The target is a putative sensory transduction regulator from Propionibacteriales.

Target sequence: MDVRTSTQRRWLRSHLSTLLATITGEPVTADGDGDFPVRGLTSQAWVRPRTGDPWGVQVFATAARDVPARVAVLREINEQNAAHLGTRVYWVEGLVVVDCFVFADAVTEETLTAVVGRVLHLADSIGPVLTALHGGTTFHSASSASAA

Starting minibinder: RRRDDDEDEEMMKNLRKSLKKELKDAGISDDKQKKVRKKVEKALDDGSEGAYEVIYEETKNPDIAWIIGKIVKHVVRKRRRR

The predicted pose of the binder on its target:
Amino acid sequence: MDVRTSTQRRWLRSHLSTLLATITGEPVTADGDGDFPVRGLTSQAWVRPRTGDPWGVQVFATAARDVPARVAVLREINEQNAAHLGTRVYWVEGLVVVDCFVFADAVTEETLTAVVGRVLHLADSIGPVLTALHGGTTFHSASSASAA
Amino acid sequence: RRRDDDEDEEMMKNLRKSLKKELKDAGISDDKQKKVRKKVEKALDDGSEGAYEVIYEETKNPDIAWIIGKIVKHVVRKRRRR
Repeated sequence: MDVRTSTQRRWLRSHLSTLLATITGEPVTADGDGDFPVRGLTSQAWVRPRTGDPWGVQVFATAARDVPARVAVLREINEQNAAHLGTRVYWVEGLVVVDCFVFADAVTEETLTAVVGRVLHLADSIGPVLTALHGGTTFHSASSASAA
Repeated sequence: RRRDDDEDEEMMKNLRKSLKKELKDAGISDDKQKKVRKKVEKALDDGSEGAYEVIYEETKNPDIAWIIGKIVKHVVRKRRRR
């Protein structure tokens, strides 16, 4: 890893820490993988600094888990992707994931707020639907106290 | 036709399971759970997208009402497209 990439990663992590504290109203500490957790109503998201190509921030959420690999599930996912610009939804190993990427030079309080909000809102709206239709569970129960 | 009926039966089984779990986890009384289930099934039978309001009135829980409302709305819209 060259010095420029290392400097860019360090800057991005510091920038994210500051922005997420503002967005959530409380300090957000990176976990052991370097990801910043942000909790949704039924989903769990992470904000991940990515270096290399592309350089920026990935916001991703687990909407559901233990979802069976069925054509009907993949059809629902395809419909979500056709309906929503700027996000993607995919199934992998029983997980339904929603994510969005922001290039590093476009990461601001406003853009990160919008992207985090969009990813969580979509994940929170489709996770309960997919699990009610096809099986599996959401990441969190809506009634559970936030782990904050 | 028959495939649609089989898919609807499986969907309804999963939906009832999901509703039971969410209502139980929310601490909703058994009596209110029964009322909520009946209102959800009526909305689906009627093709009504207005489940949020009736579930909110029954539970006074905006999060549960939002989730259940999303499920009902999705199912109603899917059935219209068949």

All structures and binding outcomes described here are computed predictions, not measurements.

Problem: The first mutant carries E10N, L15F and V75P. In the starting binder, E10 forms a salt bridge with target R70, L15 shares a backbone hydrogen bond with target A132, and V75 grazes target L133. How does it fare?

Solution: It ranks far lower, with no reliable binding pose. Losing the charge pair, crowding position 15 or distorting the helix at 75 could each contribute.

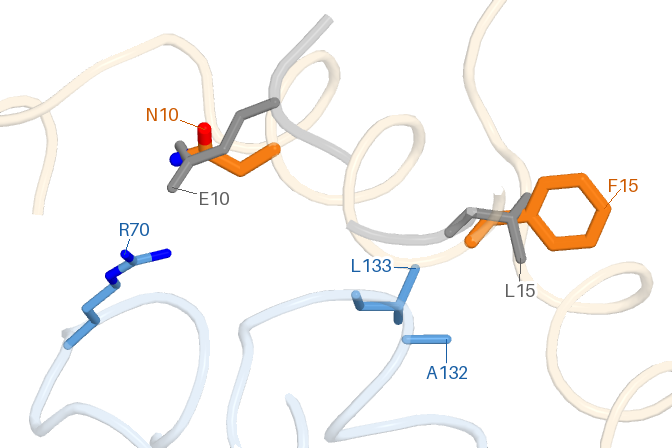
E10N and L15F overlaid on the earlier pose, with old side chains gray, new ones orange, and target R70, A132 and L133 blue. These views use one predicted model apiece and draw its polar contacts as dashes; the text counts only contacts that most of the models share.

Problem: Binder A26 and I64 lightly touch target S143 and A142, respectively, while binder H74 hydrogen-bonds to target E76 and rests against V129. What follows from A26K, I64V and H74F?

Solution: The predicted effect is strongly negative, and no convincing complex forms. Phenylalanine cannot hydrogen-bond to target E76, though its bulk or the other substitutions may matter more.

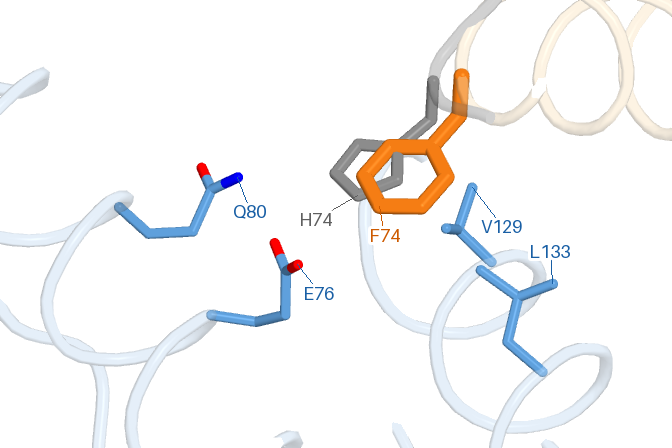
H74F beside target E76, Q80, V129 and L133.

Problem: What about K70Q, I71P and H74T? Binder K70 brushes target S125 and V129, I71 lies against target P128, V129 and A132, and H74 meets target E76 and V129.

Solution: This mutant ranks far higher and becomes the current lead. P71 retains target V129 and A132, while T74 keeps V129 but gives up the E76 bond. Binder L15 and V75 now pack against target L133, and binder W66 trades packing on target D124 for a hydrogen bond to its backbone. Compact side chains may let this nonpolar patch sit closer, although no substitution is tested alone.

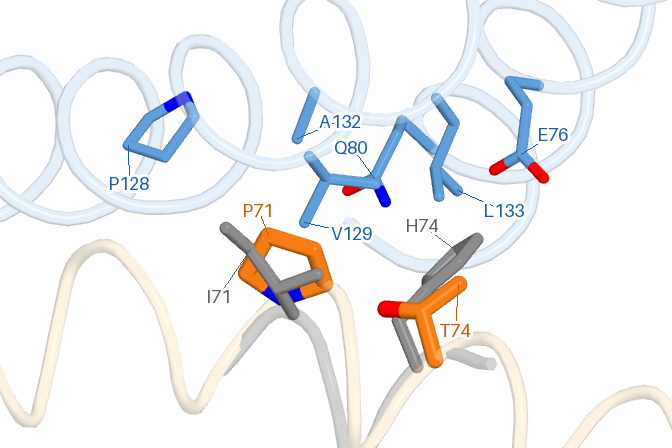
I71P and H74T with target E76, P128, V129, A132 and L133.

Problem: In the current lead, E10 skims target R70, D63 rests on target L41, and Q70 grazes target S125 and V129. How do E10L, D63H and Q70R compare?

Solution: The modelled interface deteriorates sharply, leaving no dependable pose. All three substitutions shift the charge in the positive direction, but there are no contacts to show whether that is the cause.

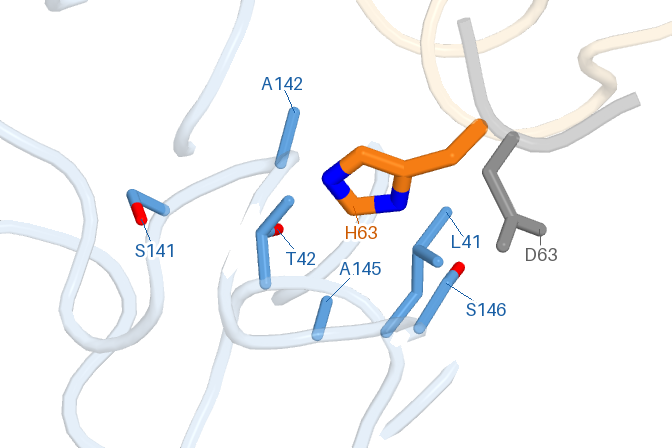
D63H overlaid on the earlier pose, near target L41, T42 and A145.

Problem: A mutant combines E10T, L15I and D25Q. Binder E10 and D25 just reach target R70 and S143, respectively; L15 bonds to the backbone of target A132 and packs against L133. What is predicted?

Solution: The set is expected to reduce affinity greatly, and the binder cannot be placed reliably. Isoleucine branches near the backbone and may fit this close approach poorly, though two acidic groups also disappear.

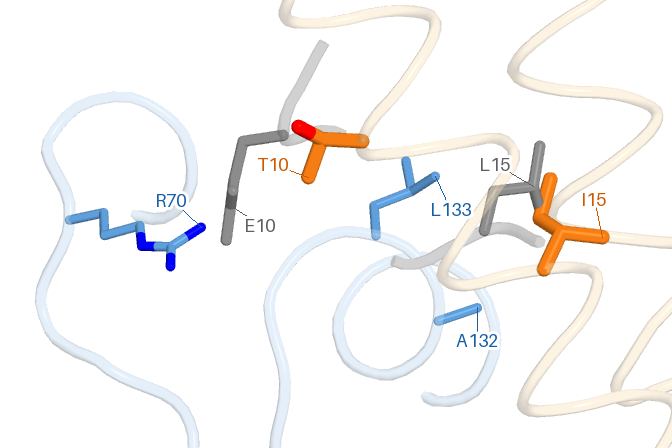
L15I and E10T near target R70, A132 and L133.

Problem: What happens with L15F, I67S and Q70L? Binder L15 meets target A132 and L133, I67 nestles among target L41, T42, P128 and A142, and Q70 brushes target S125 and V129.

Solution: The mutant ranks far lower, without a credible pose. Serine may leave a largely nonpolar hollow unfilled, and phenylalanine may be too large at 15.

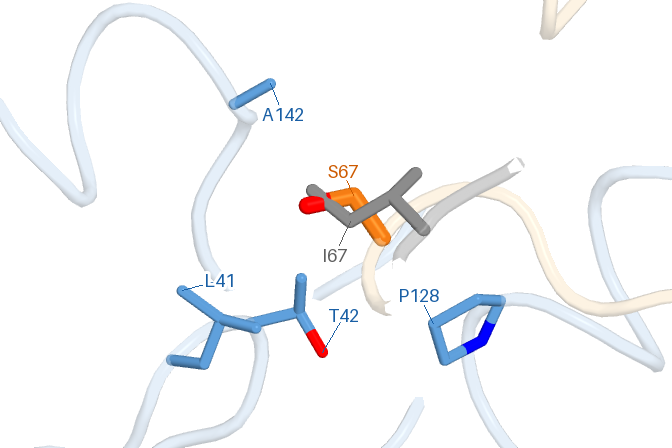
I67S overlaid on the earlier pose, among target L41, T42, P128 and A142.

Problem: Binder L15, S18 and P71 all contact target A132, with L15 also reaching target L133 and P71 target V129. Where do L15V, S18H and P71I leave the design?

Solution: The predicted effect is heavily negative, and the placement is uncertain. Isoleucine at 71 allows a pose in the starting design, so the changes at 15 and 18 probably contribute, perhaps by spoiling the fit around target A132.

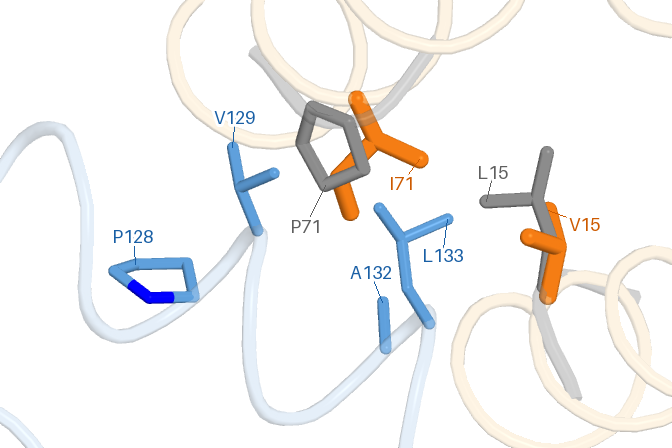
P71I and L15V facing target P128, V129, A132 and L133.

Problem: Consider R2K, D63N and W66F. Binder R2 has no lasting target contact, D63 touches target L41, and W66 covers target L41, H121 and S125 while bonding to the D124 backbone. What results?

Solution: The mutant ranks lower. N63 keeps target L41, and binder I64 gains target A142 and S146. F66 packs against target L41, D124 and S125 but loses H121 and the hydrogen bond, suggesting that tryptophan's larger ring and NH donor are useful.

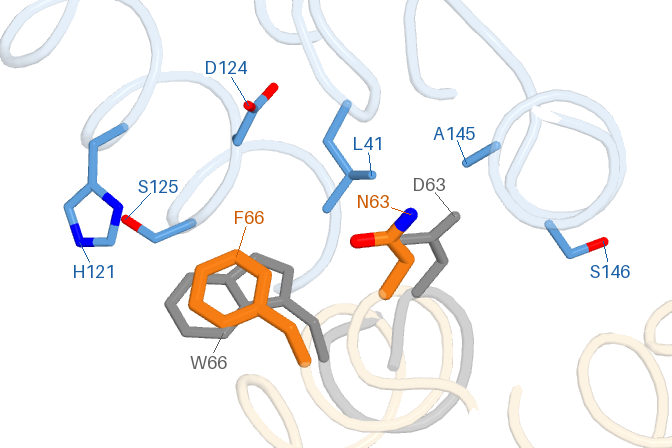
W66F and D63N with target L41, H121, D124 and S125.

Problem: Binder D63 and W66 share target L41, W66 also engages target H121, D124 and S125, and Q70 skims target S125 and V129. What do D63Q, W66T and Q70L do?

Solution: They are expected to reduce affinity. Q63 gains hydrogen bonds to the backbone of target L41 and S141, and L70 packs against target S125. However, T66 reaches only target T42, and binder V75 loses target L133. The new bonds apparently cannot make up for the missing ring.

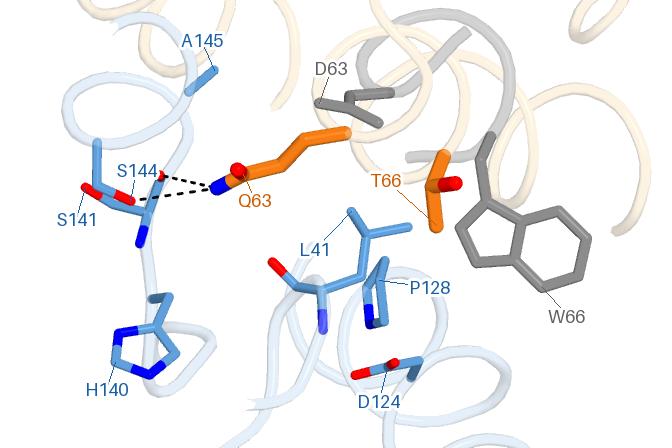
D63Q and W66T near target L41, D124, S141 and A145.

Problem: How does a mutant with M11Y, P71V and K78N perform? Binder M11 leans on target L133, P71 sits against target V129 and A132, and K78 forms a salt bridge with target E76.

Solution: The modelled interface deteriorates severely, and no trustworthy pose emerges. Asparagine removes the charge that complements target E76, while the other substitutions may disturb the nonpolar fit.

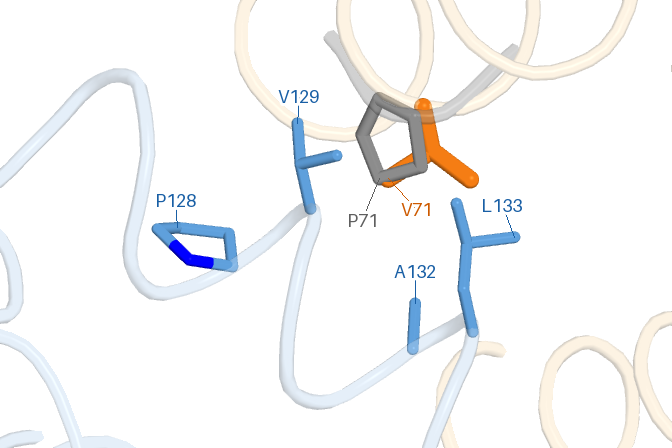
P71V beside target P128, V129, A132 and L133.

Problem: Binder S18 contacts target A132, I67 fits among target L41, T42, P128 and A142, and V75 meets target L133. What comes of S18N, I67V and V75L?

Solution: The modelled interface improves, making this the current lead. N18 keeps target A132, V67 only grazes isoleucine's former partners, and L75 has no persistent contact. Elsewhere, binder M11 gains target H134, and binder K78 adds a salt bridge to target E79. The local contacts do not explain the gain, which may come from subtle resettling.

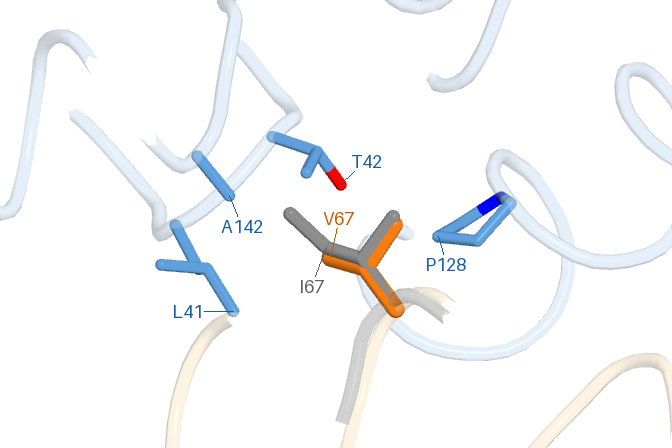
I67V among target L41, T42, P128 and A142.

Problem: What is the effect of D25E, E49D and W66F? Binder D25 brushes target S143, loop residue E49 has no stable target partner, and W66 engages target L41, H121, D124 and S125.

Solution: The predicted effect is negative. F66 packs only against target S125. Binder V67 gains packing, but binder K78 and R81 lose their salt bridges to target E79. Since the other substitutions are peripheral, removing tryptophan is the likeliest cause.

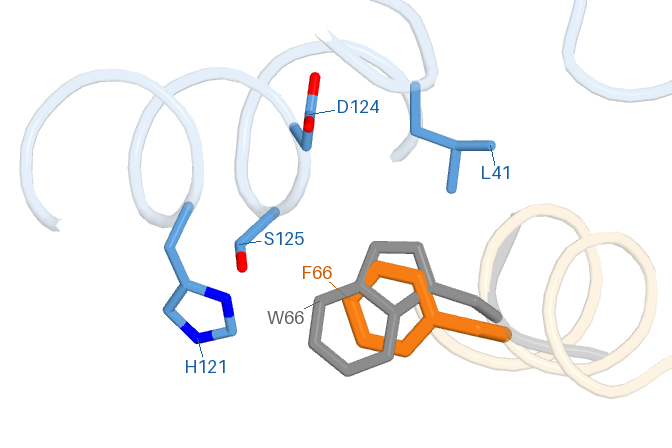
W66F with target L41, H121, D124 and S125.

Problem: A mutant introduces N18M, N61T and T74W. Binder N18 rests on target A132, loop residue N61 makes no regular contact, and T74 touches target V129. How does it rank?

Solution: It ranks far lower. M18 adds target P128, and W74 hydrogen-bonds to target E76 while covering V129 and L133. Yet binder E7, M11 and N14 lose, respectively, a salt bridge to target R75, packing with H134 and a bond to the L133 backbone. The added bulk may displace the binder's first helix.

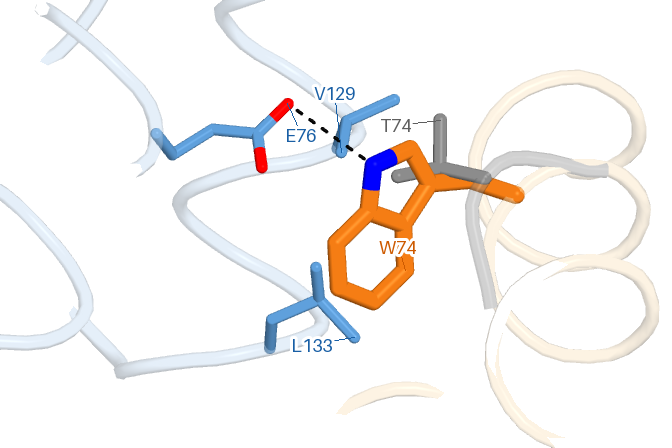
T74W near target E76, V129 and L133.

Problem: Binder M11 lies against target L133 and H134, W66 spans target L41, H121, D124 and S125, and T74 meets target V129. What is expected of M11F, W66L and T74Y?

Solution: They are expected to reduce affinity substantially. F11 contacts target A132 and L133, L66 scarcely reaches target L41, and Y74 bonds to target E76. Binder E7 and N14 again lose their links to target R75 and L133. A large ring at 74 may disrupt more than it adds, though losing tryptophan probably hurts too.

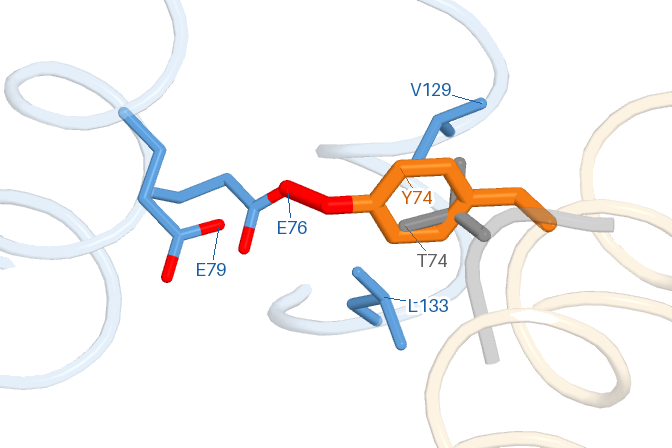
T74Y beside target E76, E79, V129 and L133.

Problem: What do D63S, Q70D and R81P bring? Binder D63 rests on target L41, Q70 grazes target S125 and V129, and R81 pairs with target E79.

Solution: The predicted effect is strongly negative, with no well-defined complex. Proline cannot keep the salt bridge, and aspartate at 70 may put an unpaired charge near nonpolar target V129.

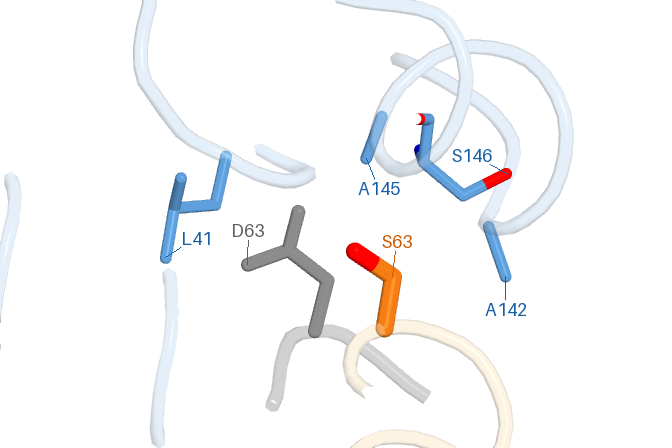
D63S near target L41, A142, A145 and S146.

Problem: Binder A26 skims target S143, I64 brushes target A142 and S143, and P71 packs against target V129, A132 and L133. How do A26S, I64V and P71A fare?

Solution: The modelled interface deteriorates greatly, and the binder shifts. S26 and V64 have no lasting contacts, A71 keeps only target L133, and binder L15 loses target A132 and L133. New packing by binder Q70 and T74 does not compensate. Smallness alone seems insufficient at 71, where proline's ring may set the fit.

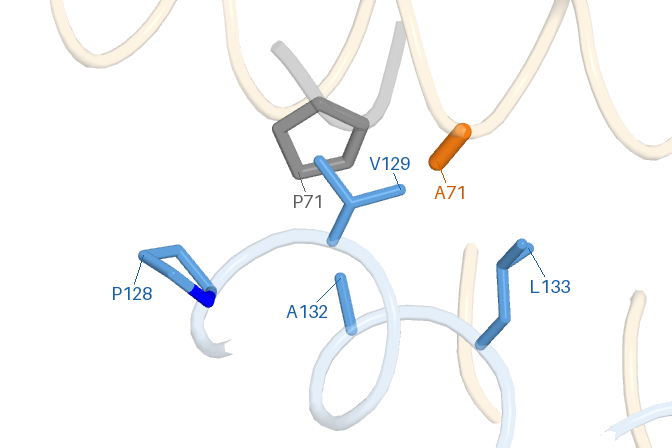
P71A facing target P128, V129, A132 and L133.

The best design overall carries K70Q, I71P and H74T together with S18N, I67V and V75L.

Final sequence: RRRDDDEDEEMMKNLRKNLKKELKDAGISDDKQKKVRKKVEKALDDGSEGAYEVIYEETKNPDIAWVIGQPVKTLVRKRRRR

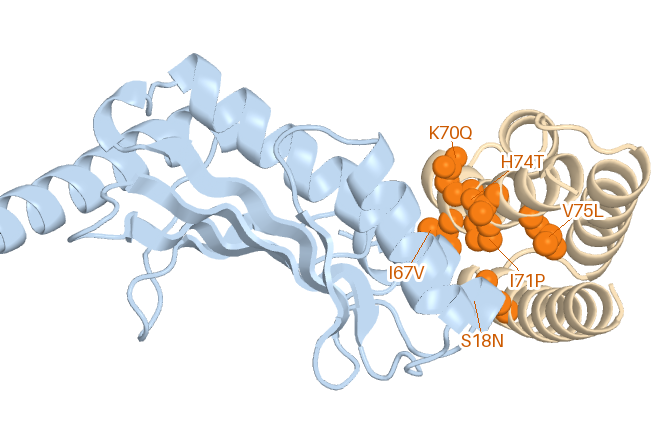
The final complex, with the target pale blue, the binder pale orange and side chains that differ from the start as orange spheres.

The predictions favor a close, nonpolar fit around target V129, A132 and L133, supplied by binder M11, L15, P71 and T74. Proline at 71 and compact threonine at 74 arrive together with Q70, so they share the credit. Hydrogen bonds from binder N14 and the L15 backbone secure the target backbone here, with binder N18 resting alongside.

Beside this patch, the predictions favor tryptophan at binder position 66, which covers target L41, H121 and S125 and bonds to the D124 backbone, while binder D63 also leans on L41. Complementary charges complete the interface: binder E7 and E10 face target R75 and R70, and binder K78 and R81 face the acidic patch of target E76 and E79.

Changes to avoid, judging from mutants that each combine several substitutions, are replacing binder L15, W66 or P71, putting a large aromatic ring at 74, and removing those paired charges. Extra local contacts appear to be of little value when they cost the binder its existing anchors.